# Pairing a minibinder with a strand of Minor tail protein

An asparagine sits just past the end of a short strand in Minor tail protein, the target here. Several backbone groups of a 72-residue minibinder hydrogen-bond to it, while the binder's third strand pairs with the strand leading up to it.

Target sequence: MSEYQAAHRRACASAITALGNRIGLYAGSTRVGTVFSDTTWGTATDVTEGGVAKAQVTGSTVTITIPESTVSNGTTIDRYGIHNGSTLLRTEELPVSLVINDGSQEAQVQVTPTFKYRGE

Starting binder: SIRVDIIFAKKDAEENERIIRERLRSVGIEAEAPKDAFSPKNMEISVEVNAKELPKVFEALKGLVIAFQIFN

Structure prediction before any mutation:
């Protein structure tokens, strides 16, 4: 087990988030539309979760519009993805999923992306 | 319980809220007071339901509302 110092964890977390800041939406593993919104990653901070010291970086809240006629009724949008350009780096679960009932109308999702890093 | 936000358009919001509440009452569900949604075009109204009630909400409001936000 590595004994990462807090400053090292923060530097690693910042370097990883710097790889990409474009946010897109997903229904499971399926991309929802083509819209991206760019977050601005904040400063890495120290957090403790379940007794585990981690670095956390939080991005600015972005609003992603789902245009009319993008998804079928009944679609559950439950993940967001972080991208470098158009290249997906990772997806995360949305804390609030969205079920589209009337896809003929636009909808919006707010995403406040986070990244937590502990090292190994 | 599951918290569900029901998203509907501000256009004709008072009439739409009345219909939404009527449909929810038909399946035994009362909603909280409406408030502005994040989108300036929309309103939201919230319910707290159990897993058996959730499909009833979806069916009762089919075709009436834009979307449901489901809190995990």
């Amino acid at each position: 087990m590595s004994e990462y110092q807090a400053a090292h964890r923060r530097a690693c977390a910042s370097a990883i988030t710097a790889l990409g800041n474009r946010i897109g939406l997903y229904a499971g593993s399926t991309r929802v539309g083509t819209v991206f919104s760019d977050t601005t990653w904040g400063t890495a901070t120290d957090v403790t979760e379940g007794g585990v010291a981690k670095a956390q970086v939080t991005g600015s809240t972005v609003t992603i519009t789902i245009p009319e006629s993008t998804v079928s009724n009944g679609t559950t949008i439950d993940r967001y993805g972080i991208h470098n350009g158009s290249t997906l780096l990772r997806t995360e679960e949305l804390p609030v999923s969205l079920v589209i009932n009337d896809g003929s109308q636009e909808a919006q999702v707010q995403v406040t992306p986070t990244f937590k890093y502990r090292g190994e | 319980s599951i918290r569900v936000d029901i998203i509907f358009a501000k256009k004709d919001a008072e009439e739409n809220e009345r219909i939404i509440r009527e449909r929810l009452r038909s399946v035994g569900i009362e909603a909280e007071a409406p408030k502005d949604a994040f989108s300036p075009k929309n309103m939201e109204i919230s319910v707290e339901v159990n897993a058996k009630e959730l499909p009833k909400v979806f069916e009762a409001l089919k075709g009436l509302v834009i979307a449901f936000q489901i809190f995990n």

All structures and outcomes here are computed predictions, and none has been confirmed by experiment. The asparagine is target Asn101, and residues not marked as the target's belong to the binder. Each candidate is compared with the parent sequence, the best design so far.

## The third strand and the residues leading into it

Phe68, in the third strand, pairs its backbone with target Val99 and rests against target Val99 and Asn101. The terminal Asn72 only grazes the target. What does Phe68Asn/Asn72His do?

Result: Predicted binding is weaker, and the binder cannot be placed reliably. Losing the ring's nonpolar surface is a plausible cause, though the mutations are not tested separately.

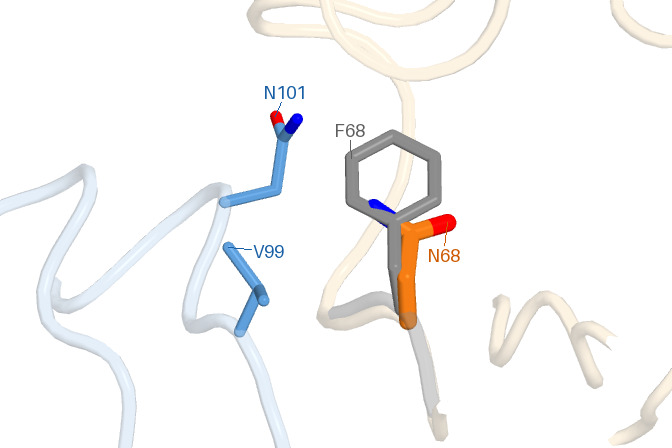
Phe68Asn beside target Val99 and Asn101, with the old side chain gray, the new one orange and target residues blue. Here and below, any dashes link polar atoms that lie close in one sampled model; only those that persist from model to model count as bonds in the text.

Leu64, in the preceding loop, lightly brushes target Asn101. How does Leu64Arg/Phe68Trp fare, with a charge there and a larger ring beside target Val99?

Result: This candidate is predicted to bind much worse, with no dependable bound arrangement. Tryptophan may be too bulky, or arginine may unsettle the loop.

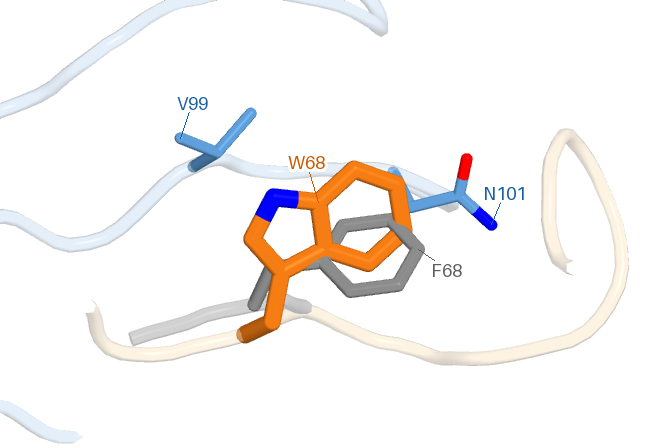
Phe68Trp with target Val99 and Asn101.

Ile66 makes backbone hydrogen bonds with target Asn101 and Asp102 and leans on target Gln105. What follows when Ile66Val/Phe68Met shortens it and replaces the ring at 68 with a flexible chain?

Result: Predicted binding is far weaker, and the binder's position becomes uncertain. Both new residues are nonpolar, which suggests that shape matters as well as hydrophobicity.

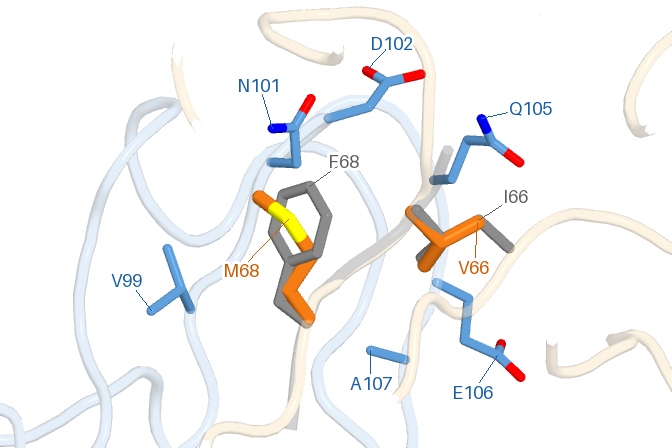
Ile66Val/Phe68Met among target residues including Val99, Asn101, Asp102 and Gln105.

Leu61 in the second helix and Val65 in the loop both hydrogen-bond to target Asn101 through their backbones, and Val65 also lies against it. What is the effect of Leu61Tyr/Val65His?

Result: The candidate is predicted to bind far worse, and no clear docking emerges. Larger, more polar side chains may displace the backbone that meets the asparagine.

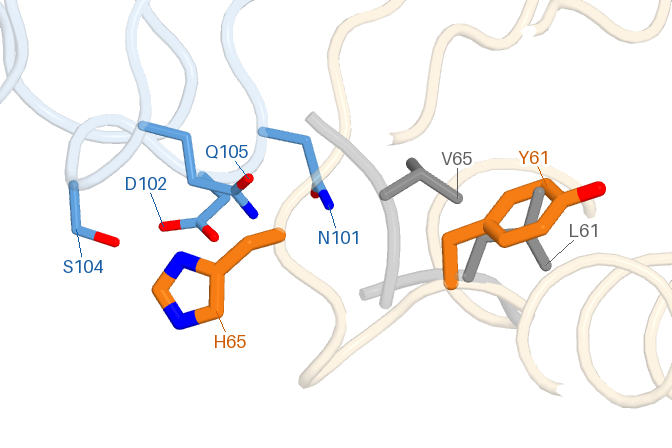
Leu61Tyr/Val65His laid onto the parent's pose, near target Asn101, Asp102, Ser104 and Gln105.

Gln69 contacts target Val96, while its neighbor Phe68 covers target Val99. Where does Phe68Asn/Gln69Val lead?

Result: Predicted binding is much weaker, without a trustworthy pose. Valine generally suits strands, but any such benefit seems unable to offset the loss of the ring.

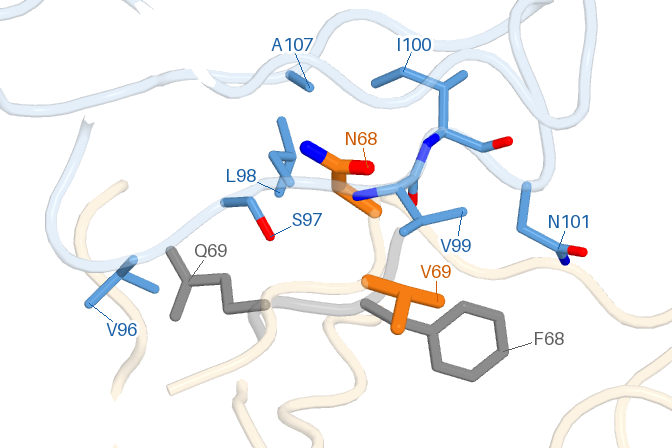
Phe68Asn/Gln69Val superimposed on the parent's pose, along target Val96 to Asn101.

The loop residue Lys62 only skims target Asn101, which Val65 contacts more closely. What happens with Lys62Tyr/Val65Ser?

Result: This pair is also predicted to bind much worse and has no reliable placement. Both candidates that make position 65 polar fare poorly, hinting that valine supports the loop, although each carries another mutation.

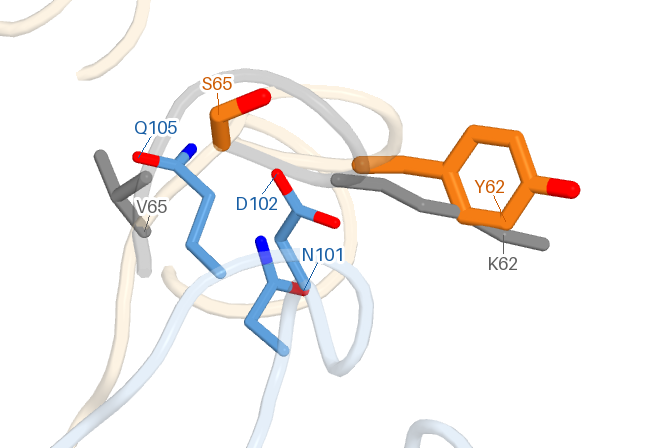
Lys62Tyr/Val65Ser overlaid on the parent's pose, with target Asn101, Asp102 and Gln105.

## The first and third strands

Ala9, in the first strand, scarcely reaches target Gln105, and Ile70 pairs its backbone with target Ser97. How does Ala9Lys/Ile70Val compare with the parent sequence, still the starting binder?

Result: Predicted binding is far stronger, and this becomes the parent sequence. Lys9 lies against target Gln105 and hydrogen-bonds to it, while Val70 keeps the backbone pairing. Lysine's reach, valine's compact fit or both could be responsible.

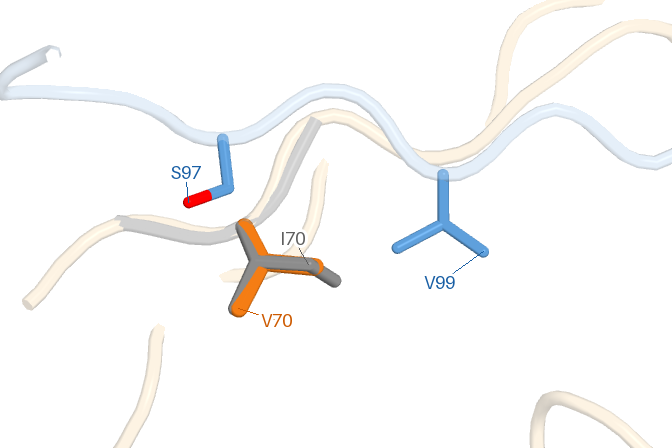
Ile70Val beside target Ser97 and Val99.

With Lys9 now at target Gln105 and Val70 opposite target Ser97, what does Lys9Thr/Val70Gln bring?

Result: It is predicted to bind far worse. The binder docks differently, with Thr9 against target Val96 and Gln70 paired with target Glu106. At least one of the replaced residues probably helps set the alignment of the strands.

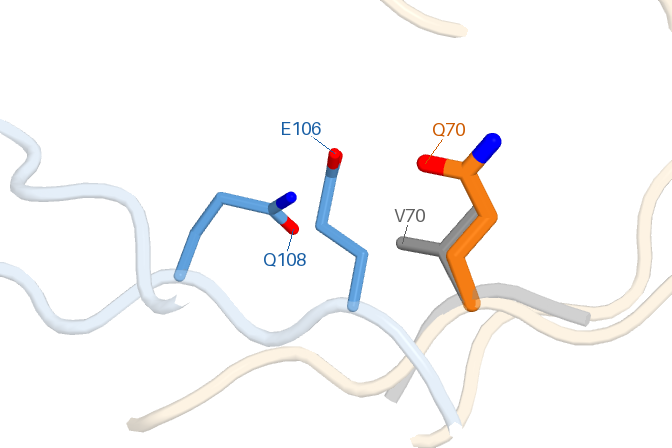
Val70Gln near target Glu106 and Gln108, with the old binder laid onto the new pose.

## The flanking loops

Asp36 lies in a loop and has no consistent contact with the target. What comes of restricting its backbone with Asp36Pro?

Result: Predicted binding is about the same, and the parent sequence stays. Proline also finds no steady partner. The hydrogen bond from Lys9 to target Gln105 disappears, so that bond alone is unlikely to explain the earlier gain.

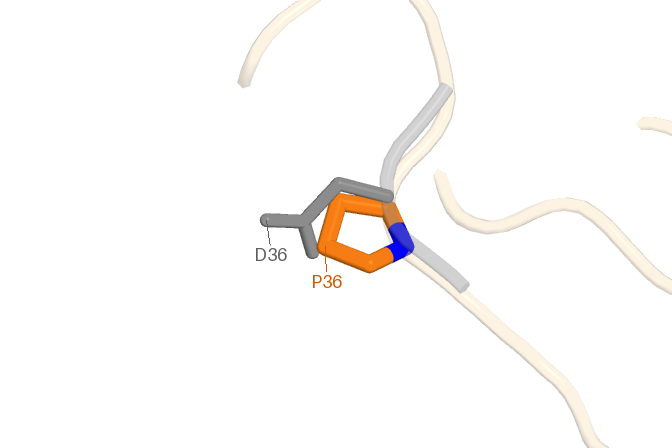
Asp36Pro, with no target residue near enough to draw.

Phe38 rests on target Thr63 and Gln110, and Lys62 is at the fringe of target Asn101. How does Phe38Leu/Lys62Asn perform?

Result: The candidate is predicted to bind better, and both mutations are carried forward. Leu38 meets target Gln108 and Gln110, while Asn62 still only brushes target Asn101. The backbone of Ser39 gains a hydrogen bond to target Gln108, and that of Leu61 loses its bond to target Asn101. Leucine may let its loop settle more comfortably, but neither mutation can be credited alone.

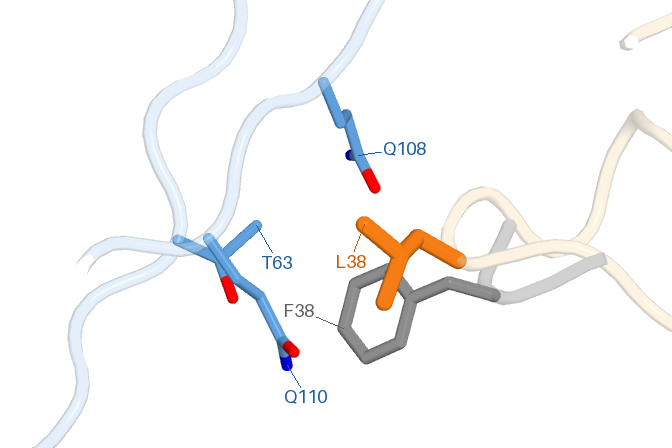
Phe38Leu with target Thr63, Gln108 and Gln110.

## Along the paired strands and the second helix

Phe71 lies against target Val96 near the binder's end. What does Phe71His, a smaller and more polar ring, do here?

Result: Predicted binding is stronger, giving a new parent sequence. His71 keeps the contact with target Val96. Asn62 and the backbone of Gly63 now hydrogen-bond to target Asn101, while the backbone bonds from Val65 to that residue and from Ser39 to target Gln108 are lost. These distant changes suggest a subtle reseating of the binder.

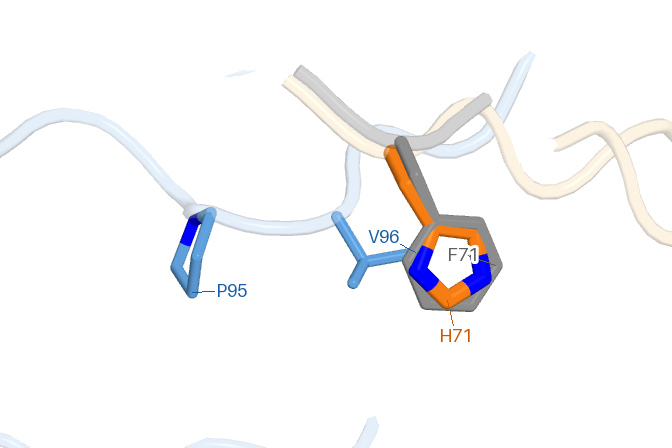
Phe71His next to target Pro95 and Val96.

Phe68 and His71 present rings to target Val99 and Val96, respectively. What if Phe68Leu/His71Arg replaces both?

Result: Predicted binding is far weaker. The binder shifts, so that Leu68 pairs with target Gln108 and Arg71 just reaches target Gln105. Hydrogen bonds from Asn62 to target Asn101 and from Asn72 to target Leu94 and Pro95 vanish. One or both rings may help hold the strands in register.

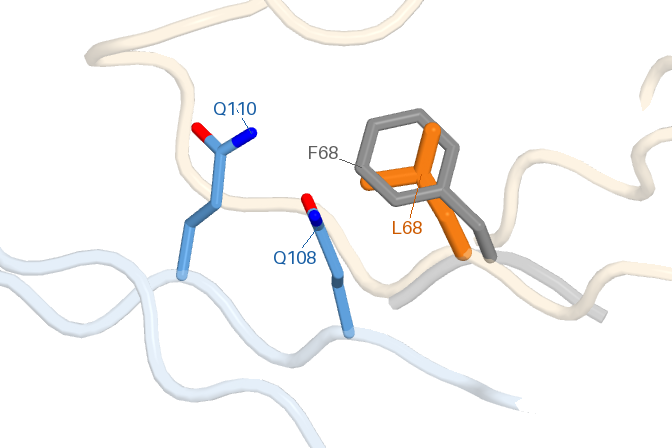
Phe68Leu near target Gln108 and Gln110, with the old binder superimposed on the new pose.

Ala67 tucks its methyl group against target Leu98 and Ile100. How does the site respond to Ala67Arg?

Result: The candidate is predicted to bind worse. Arg67 keeps those contacts and also reaches target Ala107, but all these partners are nonpolar and probably make poor surroundings for a long, charged side chain.

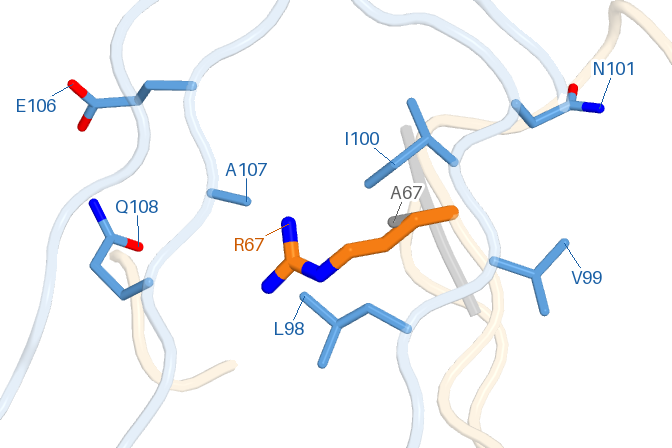
Ala67Arg among target residues including Leu98, Ile100 and Ala107.

His71 touches a nonpolar partner, target Val96. What is the outcome of His71Val?

Result: Predicted binding is weaker, although Val71 still meets target Val96. The contacts do not explain the difference. Since histidine outperforms both phenylalanine and valine, a compact polar ring may suit this position.

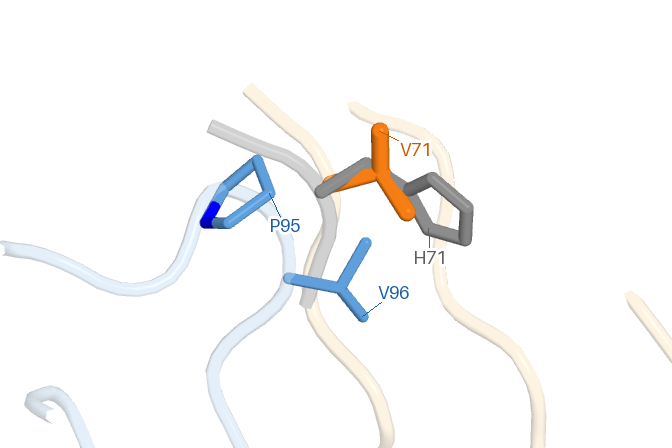
His71Val beside target Pro95 and Val96.

Leu61, in the second helix, now makes only glancing contact with target Asn101. What does Leu61Lys change?

Result: It is predicted to bind much worse, and no convincing pose remains. Leucine may support the binder's own fold, an inference that also fits the earlier candidate with tyrosine here.

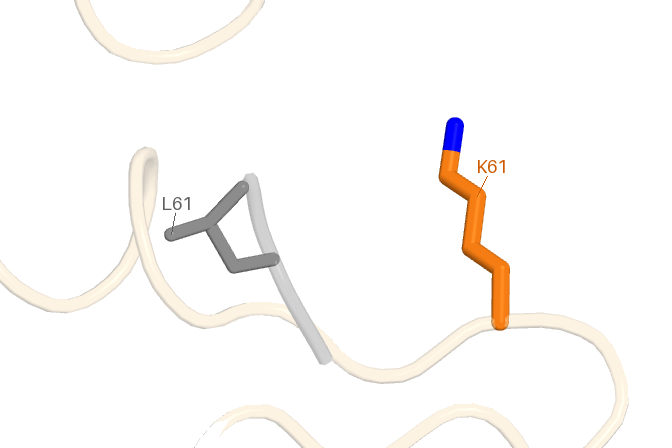
Leu61Lys laid onto the parent's pose, with no target residue within drawing distance.

Phe68 still lies across target Val99 and Asn101. What happens when Phe68Tyr adds a hydroxyl group?

Result: Predicted binding is essentially unchanged, and phenylalanine is retained. Tyr68 preserves both the packing and the backbone pairing, suggesting that the six-membered ring is the useful feature.

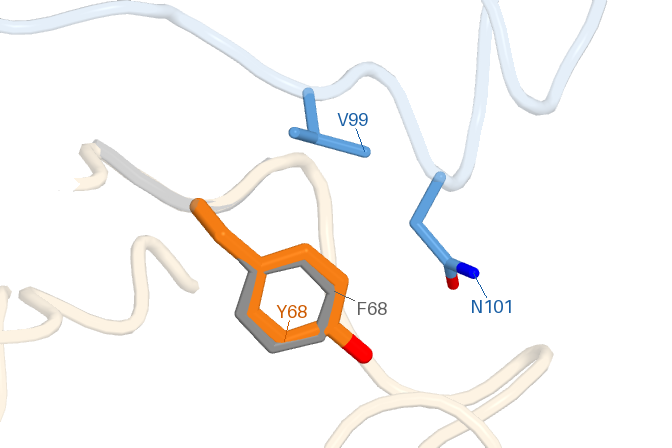
Phe68Tyr against target Val99 and Asn101.

Ile66 still bonds with the backbone of target Asn101 and Asp102 and touches target Gln105. How does Ile66Arg fare?

Result: Predicted binding is far weaker. Arg66 keeps the same contacts, but neighboring Ala67 loses its packing against target Ile100. The branched, nonpolar isoleucine may be what seats this part of the strand.

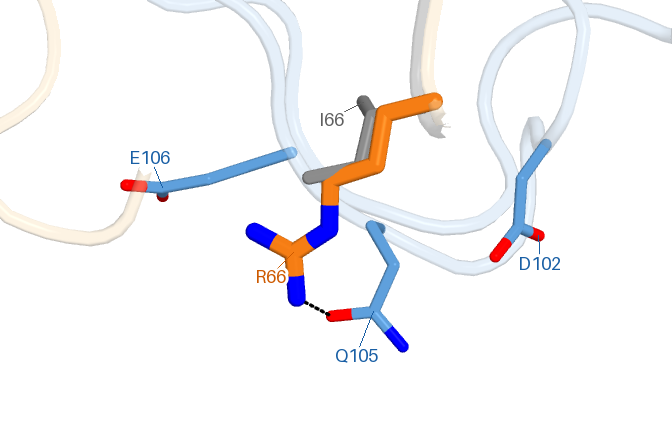
Ile66Arg with target Asp102, Gln105 and Glu106.

## The whole interface

The best design carries Ala9Lys/Phe38Leu/Lys62Asn/Ile70Val/Phe71His. It is predicted to bind far better than the starting binder, with a confidently modelled interface.

Final binder: SIRVDIIFKKKDAEENERIIRERLRSVGIEAEAPKDALSPKNMEISVEVNAKELPKVFEALNGLVIAFQVHN

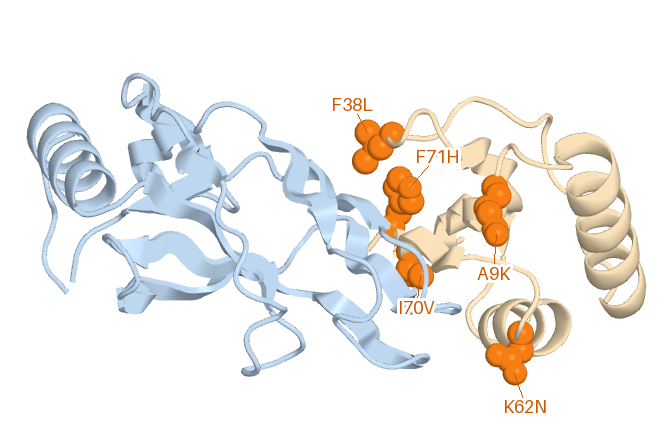
The final complex, with the target pale blue, the binder pale orange and side chains that differ from the start as orange spheres.

The predictions favor a binder strand whose positions 66, 68 and 70 pair with the target backbone between Ser97 and Asp102, extended by Asn72 at target Leu94 and Pro95. Along it, they prefer isoleucine at 66, a small nonpolar residue at 67, phenylalanine or tyrosine at 68, and histidine at 71. Val70 and Lys9 are favored together, although Lys9 is not among the final contacts.

Around that strand, the predictions favor Leu38 against target Gln108 and Gln110, and a loop offering Asn62 and the Gly63 backbone to target Asn101, probably supported by nonpolar Leu61 and Val65. They argue against long, positively charged side chains at 61, 66 and 67 and against valine at 71. Less certainly, because the evidence comes from paired mutations, they also discourage polar residues at 65 and removing or enlarging the ring at 68.